Student: A glutamine in one of the target's loops, flanked by a cysteine and a second glutamine, faces several binder side chains at once. The target is a yippee-like protein from Streptophytina, and the binder is a nanobody, numbered sequentially.

Target: MGRLYLIQLDGRIYSCRNCRSHLAQCDELVSKSFHCRHGKAYLFNTVVNVSVGPLEDRMMTTGKHTVADIFCNSCQQVVGWKYEVAFEKSQKYKEGKFILERAKMVDGDGSDSFPISDGDDE

Starting nanobody: EVQLQASGGGLVQAGGSLRLSCAASRSISSMTAVGWYRQAPGKQRELVASIFWNGRTLYPDSVKGRFAISRDNAENTVYLQMNSLKPEDTAVYYCNTPRRGSDAFWGQGTQVTVSS

Folding the sequences together gives this model.
Amino acid sequence: MGRLYLIQLDGRIYSCRNCRSHLAQCDELVSKSFHCRHGKAYLFNTVVNVSVGPLEDRMMTTGKHTVADIFCNSCQQVVGWKYEVAFEKSQKYKEGKFILERAKMVDGDGSDSFPISDGDDE
Amino acid sequence: EVQLQASGGGLVQAGGSLRLSCAASRSISSMTAVGWYRQAPGKQRELVASIFWNGRTLYPDSVKGRFAISRDNAENTVYLQMNSLKPEDTAVYYCNTPRRGSDAFWGQGTQVTVSS
Repeated sequence: MGRLYLIQLDGRIYSCRNCRSHLAQCDELVSKSFHCRHGKAYLFNTVVNVSVGPLEDRMMTTGKHTVADIFCNSCQQVVGWKYEVAFEKSQKYKEGKFILERAKMVDGDGSDSFPISDGDDE
Repeated sequence: EVQLQASGGGLVQAGGSLRLSCAASRSISSMTAVGWYRQAPGKQRELVASIFWNGRTLYPDSVKGRFAISRDNAENTVYLQMNSLKPEDTAVYYCNTPRRGSDAFWGQGTQVTVSS
């Protein structure tokens, strides 16, 4: 039997757009240069308050990856994915890291907005 | 495209039990997860139980040990067994499944009222 524990983060954070559960600290951000189907995506070393779905293979512009969608624990919104395996050697730095889709996040707890933008990547 | 219908609510005395049903228009075995949520007047909607494709379940502390989620693939239905009910459990209860797009459609839900 699993327990839902929501971790409270401090400082500059990203939260779930739907339910405002904390998802990641800004200092865990690796890159803002990723994309998902519907916009920008950010790569993080660590995220909190999510569950990992089933593994699936995806062919991405940077080659084959094995990934799993991640879901907000509080509202079950799909918020991004976790990289499990990157098959191209140059892409291995992604393994174990998390994508959060920008459209699924708000800066802070939703009371402040500080735009952050960067180039493209996936 | 998938439709989920919550039912089974009603009036029950504190300490009582109630079982909610979430009937799906498509096979629930193809769903990554099904969650039960509740919303009381003036409060935000909260998750009270989730069951995942691999059988894993998840509960907040507020319902720990009192609520149990289960699924029946043959009946295409997810159940929420609610025991030791308290007046604080009074709310409209909804079931839903993870979605990739914008905010999920919640439907009407089913009212649970726990009298003291």

Tutor: That is the target's Gln76. All structures and binding outcomes here are computed, and none has been measured. Each design is compared with the reference, the best so far.

Student: True or false: S102N, in CDR3, changes predicted binding very little.

Tutor: True. Serine only grazes the target's Gln77, and asparagine adds just a brush with its Lys104. The starting design remains the reference.

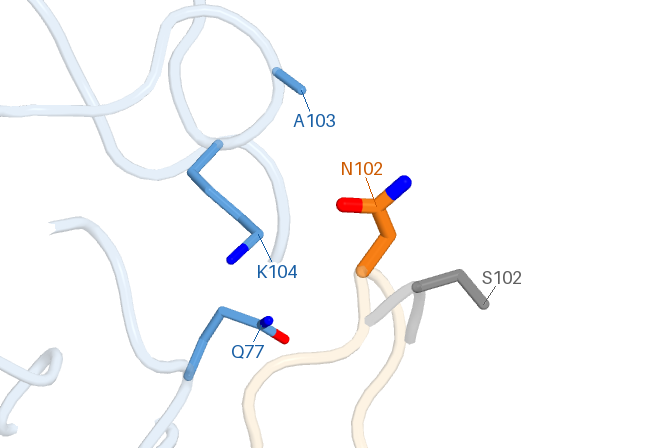
S102N near target Gln77 and Lys104, with the old side chain gray, the new one orange and target residues blue. Here and below, any dashes link polar atoms that lie close in one sampled model; the text goes by what most predictions agree on, which may be fewer bonds.

Student: Would T32Y, in CDR1, help or hurt?

Tutor: Hurt badly, the prediction says. Threonine rests against the target's Phe71, whereas tyrosine leaves no reliable bound arrangement. The ring may be too bulky here.

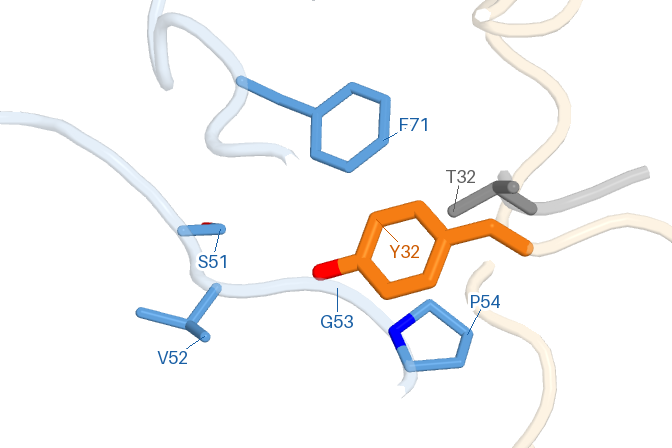
T32Y beside target Pro54 and Phe71.

Student: What does D103N, in CDR3, do to predicted affinity?

Tutor: It holds steady. Aspartate skims the target's Gln77 and asparagine makes no lasting contact, so the charge seems dispensable.

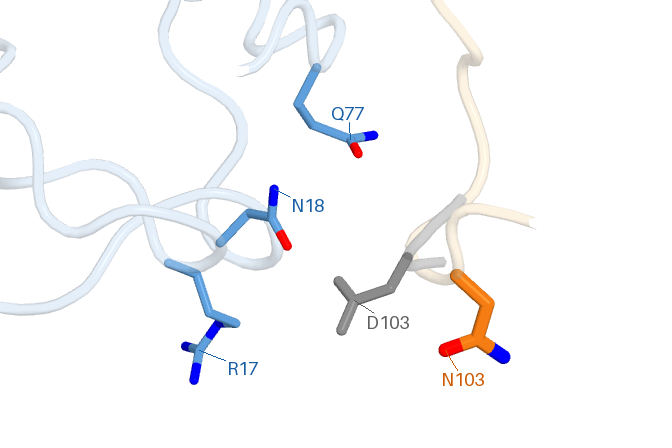
D103N near target Arg17, Asn18 and Gln77.

Student: Is the CDR3 variant R100V/D103T tighter or looser?

Tutor: Predicted to be far looser, with no trustworthy placement. Arginine forms salt bridges with the target's Glu56 and Asp69, which valine cannot do. Since position 103 tolerates asparagine, losing Arg100 is the likelier cause.

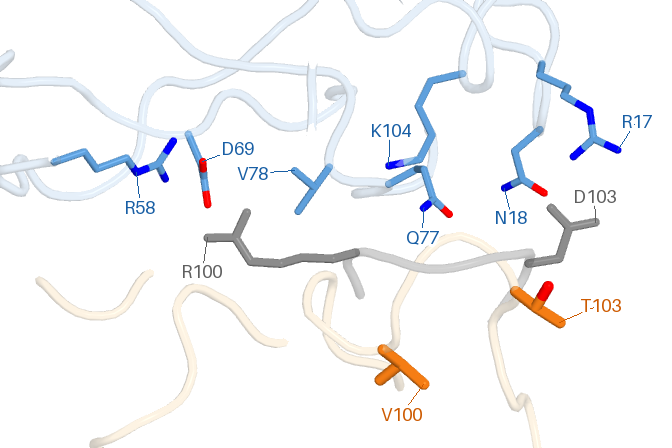
R100V/D103T laid onto the earlier pose, near target Arg58, Asp69 and Gln77.

Student: Is V34M/P98V, in CDR1 and CDR3, harmful or helpful?

Tutor: Harmful, as modelled. Position 34 hardly reaches the target's Gln76 either way. Valine at 98 keeps proline's contact with Gln76 but loses the target's Phe71, and the binder's Arg100 loses its bridge to Asp69. Proline may help shape CDR3.

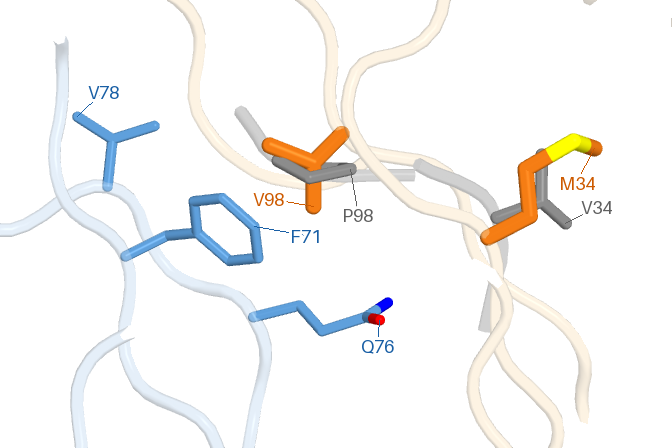
V34M/P98V near target Phe71, Gln76 and Val78.

Student: Weaker or stronger with L58I/P98Y?

Tutor: Predicted to be much weaker, without a dependable bound structure. Leu58, in CDR2, lies against the target's Gly2, Arg3, Leu4 and Asn73, and Pro98 against its Phe71 and Gln76. Altered branching or added bulk could spoil the fit.

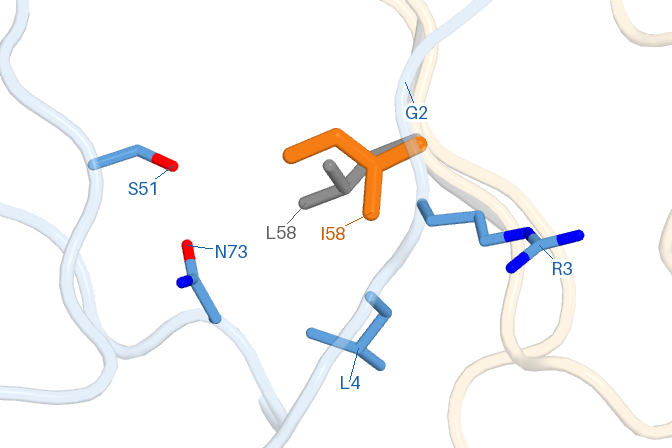
L58I laid onto the earlier pose, near target Gly2, Arg3, Leu4 and Asn73.

Student: True or false: G101F, in CDR3, barely alters predicted binding.

Tutor: True. Glycine's backbone hydrogen bond to the target's Gln77 gives way to a ring resting on its Arg37, perhaps an even trade. The reference stands.

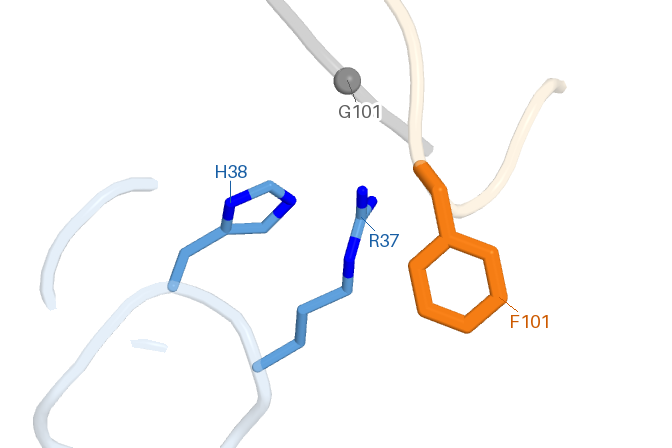
G101F beside target Arg37 and His38.

Student: Would F52Q/Y59H, both in CDR2, help or hurt?

Tutor: Help, by the prediction, and this becomes the reference. Phenylalanine only leans on the target's Ser51, while glutamine hydrogen-bonds to it and lies against Phe71. Histidine retains tyrosine's backbone pairing with the target's Gly2 and Leu4 and adds a bond to Gly2's backbone. Either new polar contact could explain the gain.

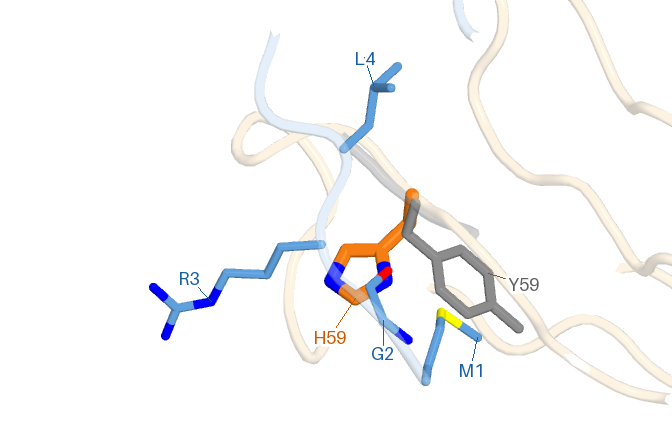
Y59H beside target Met1, Gly2, Arg3 and Leu4.

Student: How does predicted affinity respond to V34M/Q52L?

Tutor: It falls sharply. Leucine cannot hydrogen-bond to the target's Ser51 and scarcely reaches Phe71, while position 34 stays marginal. That suggests glutamine's polar tip matters, though Met34 may share the blame.

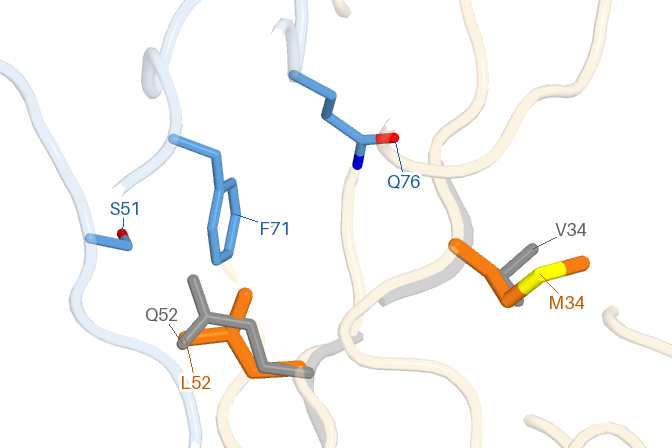
V34M/Q52L near target Ser51, Phe71 and Gln76.

Student: Tighter or looser with T57E/R99H?

Tutor: Predicted to be tighter, so both changes carry forward. In CDR2, glutamate keeps threonine's backbone pairing with the target's Gly2 but loses contact with Met1. In CDR3, histidine gives up arginine's bond to the target's Cys75 backbone, gaining a side-chain bond to Gln77 and backbone pairing with Gln76. A closer match to that loop may help, but neither change is isolated.

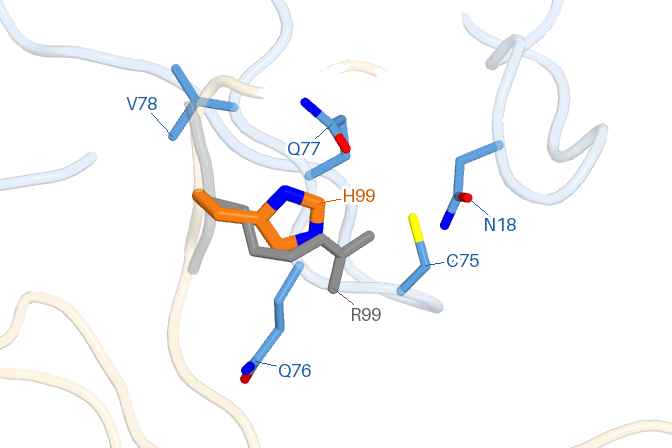
R99H along target Cys75, Gln76, Gln77 and Val78.

Student: Is T32W/W53I harmful or helpful?

Tutor: Very harmful in the model. Tryptophan at 32 reaches the target's Pro54 as well as Phe71. But isoleucine at 53, in CDR2, loses the old tryptophan's hydrogen bond to the target's Val52 backbone and its cover of Gly53 and Pro54. The binder's Ser50 also releases Gln76. Both crowding at 32 and a gap at 53 are plausible causes.

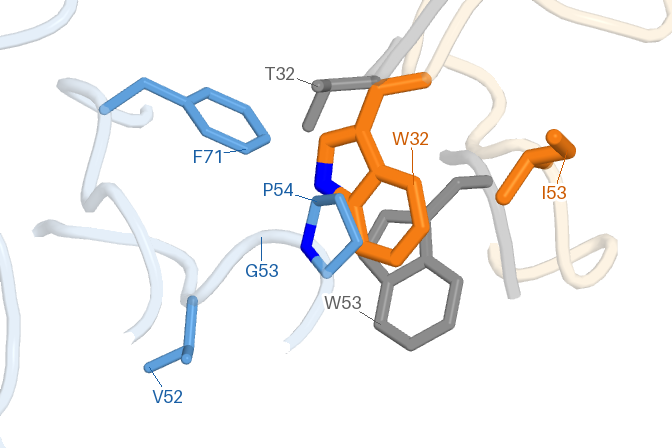
T32W/W53I near target Val52, Gly53, Pro54 and Phe71.

Student: Weaker or stronger with A104P, in CDR3?

Tutor: Predicted to be stronger, making it the new reference. Alanine has no lasting contact, whereas proline sits against the target's Gln77. The binder's Asn96 gains a hydrogen bond to Cys75's backbone, and its Ser102 one to Gln77, although contacts with Val78 go. Proline's rigidity may settle the loop.

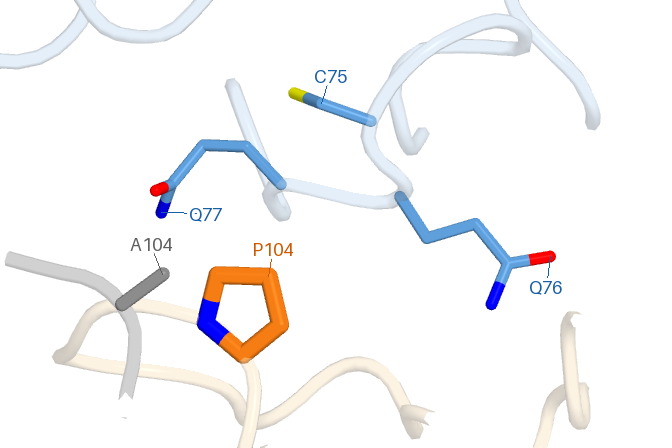
A104P near target Cys75, Gln76 and Gln77, with the old binder laid onto the new pose.

Student: True or false: G35S/D103Y leaves predicted binding about the same.

Tutor: False; it deteriorates greatly. Serine, in CDR1, presses on the target's Gln76, which glycine only grazes, and tyrosine trades a brush with Gln77 for one with Asn18. The binder's Gln52 loses Phe71 and its Trp53 loses the Val52 bond, so added bulk may displace CDR2.

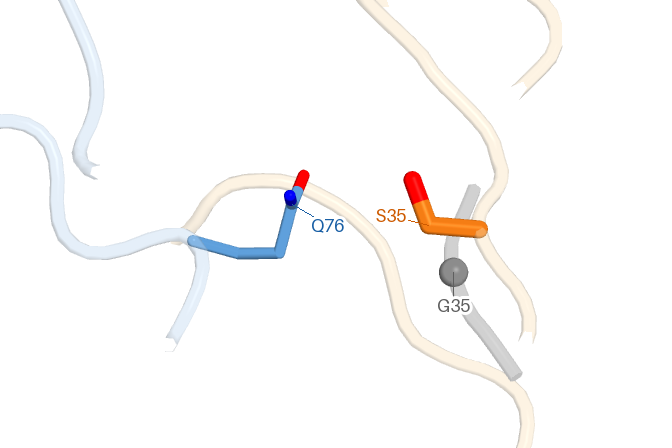
G35S beside target Gln76.

Student: Would Q52F/R100N help or hurt?

Tutor: Hurt severely, as computed. Phenylalanine forfeits the hydrogen bond to the target's Ser51 and the Phe71 contact. Asparagine reaches the target's Val78 and Lys104, but these apparently cannot make up for the losses, which include both of arginine's salt bridges.

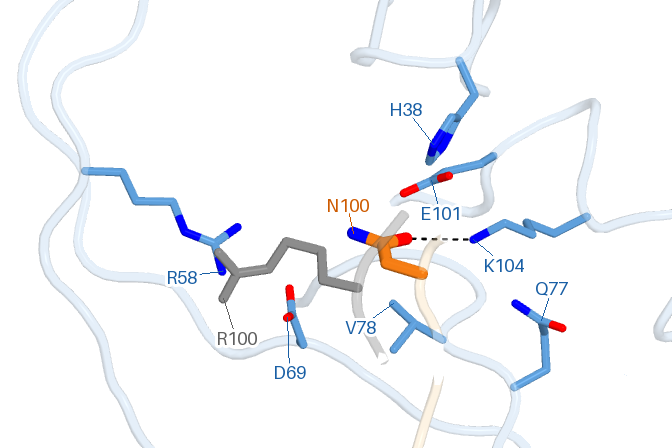
R100N near target Arg58, Asp69, Val78 and Lys104.

Student: What happens to predicted affinity with S50D, in CDR2?

Tutor: It falls. Serine hydrogen-bonds to the target's Gln76, which aspartate hardly reaches, and the binder's framework Tyr37 lets go of Ser74. A small neutral hydroxyl seems to suit this spot better than a charge.

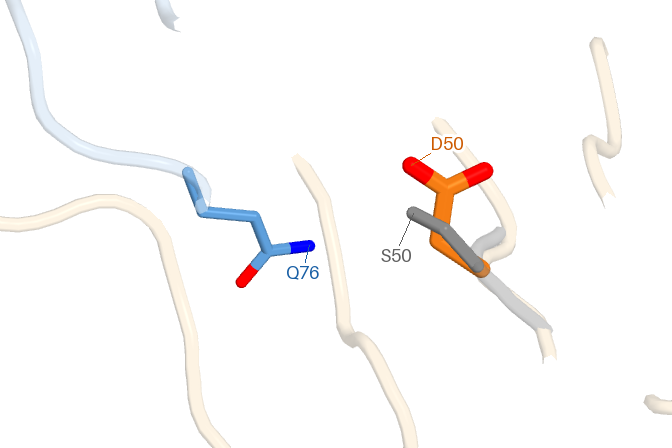
S50D beside target Gln76.

Student: Is G101E/P104Y tighter or looser?

Tutor: Predicted to be far looser. Glutamate, like glycine, only skims the target's His38. Tyrosine keeps proline's Gln77 contact and adds hydrogen bonds to the target's Asn18 and Cys75 backbone, while the binder's Tyr37 loses Ser74 and its Ala33 loses Phe71. The contacts don't readily explain so large a drop.

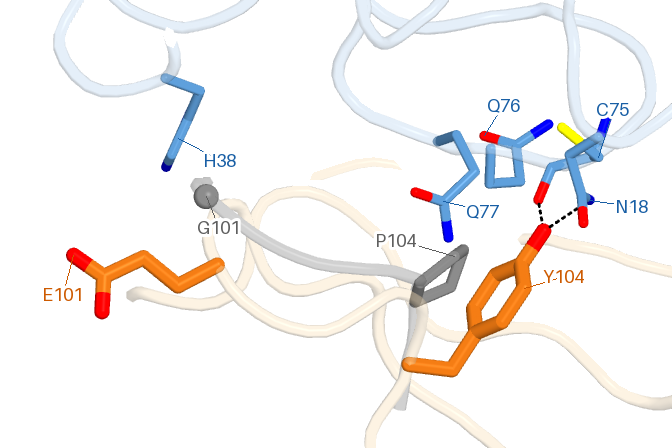
G101E/P104Y near target Asn18, His38, Cys75 and Gln77.

Student: Is S50A/S102I harmful or helpful?

Tutor: Harmful, the model says. Isoleucine keeps serine's backbone bond to the target's Gln77 and adds contact with His38. Alanine cannot hydrogen-bond to the target's Gln76, and the binder's Asn96 loses its bond there too. As with aspartate, the missing hydroxyl at 50 is a likely cause.

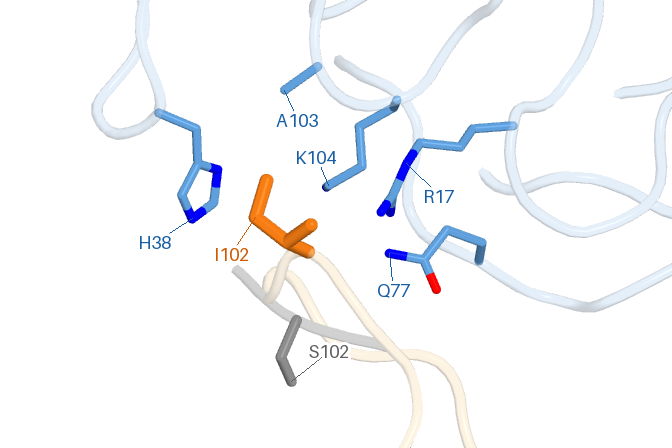
S102I near target His38, Gln77 and Lys104.

Student: Weaker or stronger with W53F/P104V?

Tutor: Predicted to be weaker. Phenylalanine still covers the target's Gly53 and Pro54 but lacks tryptophan's ring NH for bonding to Val52. Valine loses proline's contact with the target's Gln77. Either loss could matter.

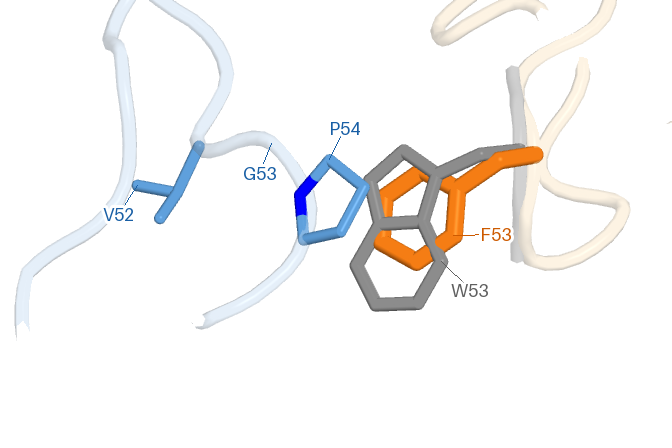
W53F beside target Val52, Gly53 and Pro54.

Student: Which design comes out best?

Tutor: The one carrying F52Q/T57E/Y59H/R99H/A104P, predicted to bind far better than the start, with a confidently modelled interface.

Final nanobody: EVQLQASGGGLVQAGGSLRLSCAASRSISSMTAVGWYRQAPGKQRELVASIQWNGRELHPDSVKGRFAISRDNAENTVYLQMNSLKPEDTAVYYCNTPHRGSDPFWGQGTQVTVSS

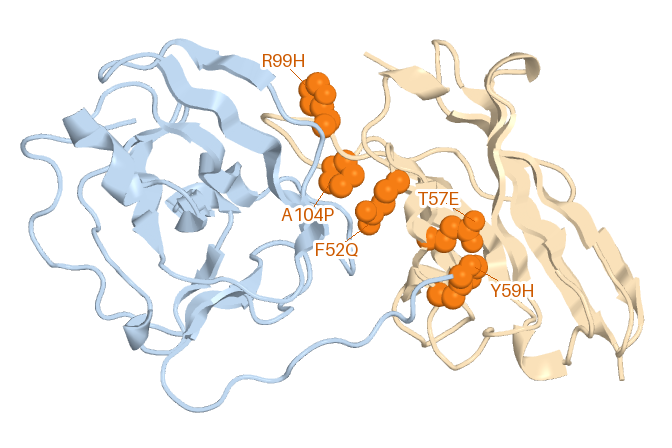
The final complex, with the target pale blue, the binder pale orange and side chains that differ from the start as orange spheres.

Student: So what does this target want from a binder?

Tutor: The predictions favor polar partners for the target's loop from Ser74 to Gln77: the binder's Tyr37, Asn96 and small Ser50, with prolines at 98 and 104 resting against it. Along the target's Ser51 to Pro54, they favor glutamine at 52 and tryptophan at 53, each both packing and hydrogen-bonding. The binder's Glu57 and His59 pair backbones with the target's N-terminus, and its positively charged Arg100 meets Glu56 and Asp69. Several of these preferences rest on paired changes, so they are less certain.

Positions 101 to 103 tolerate some substitutions without predicted gain. The predictions argue against large rings at 32, losing the hydroxyl at 50, nonpolar residues at 52 and neutral ones at 100.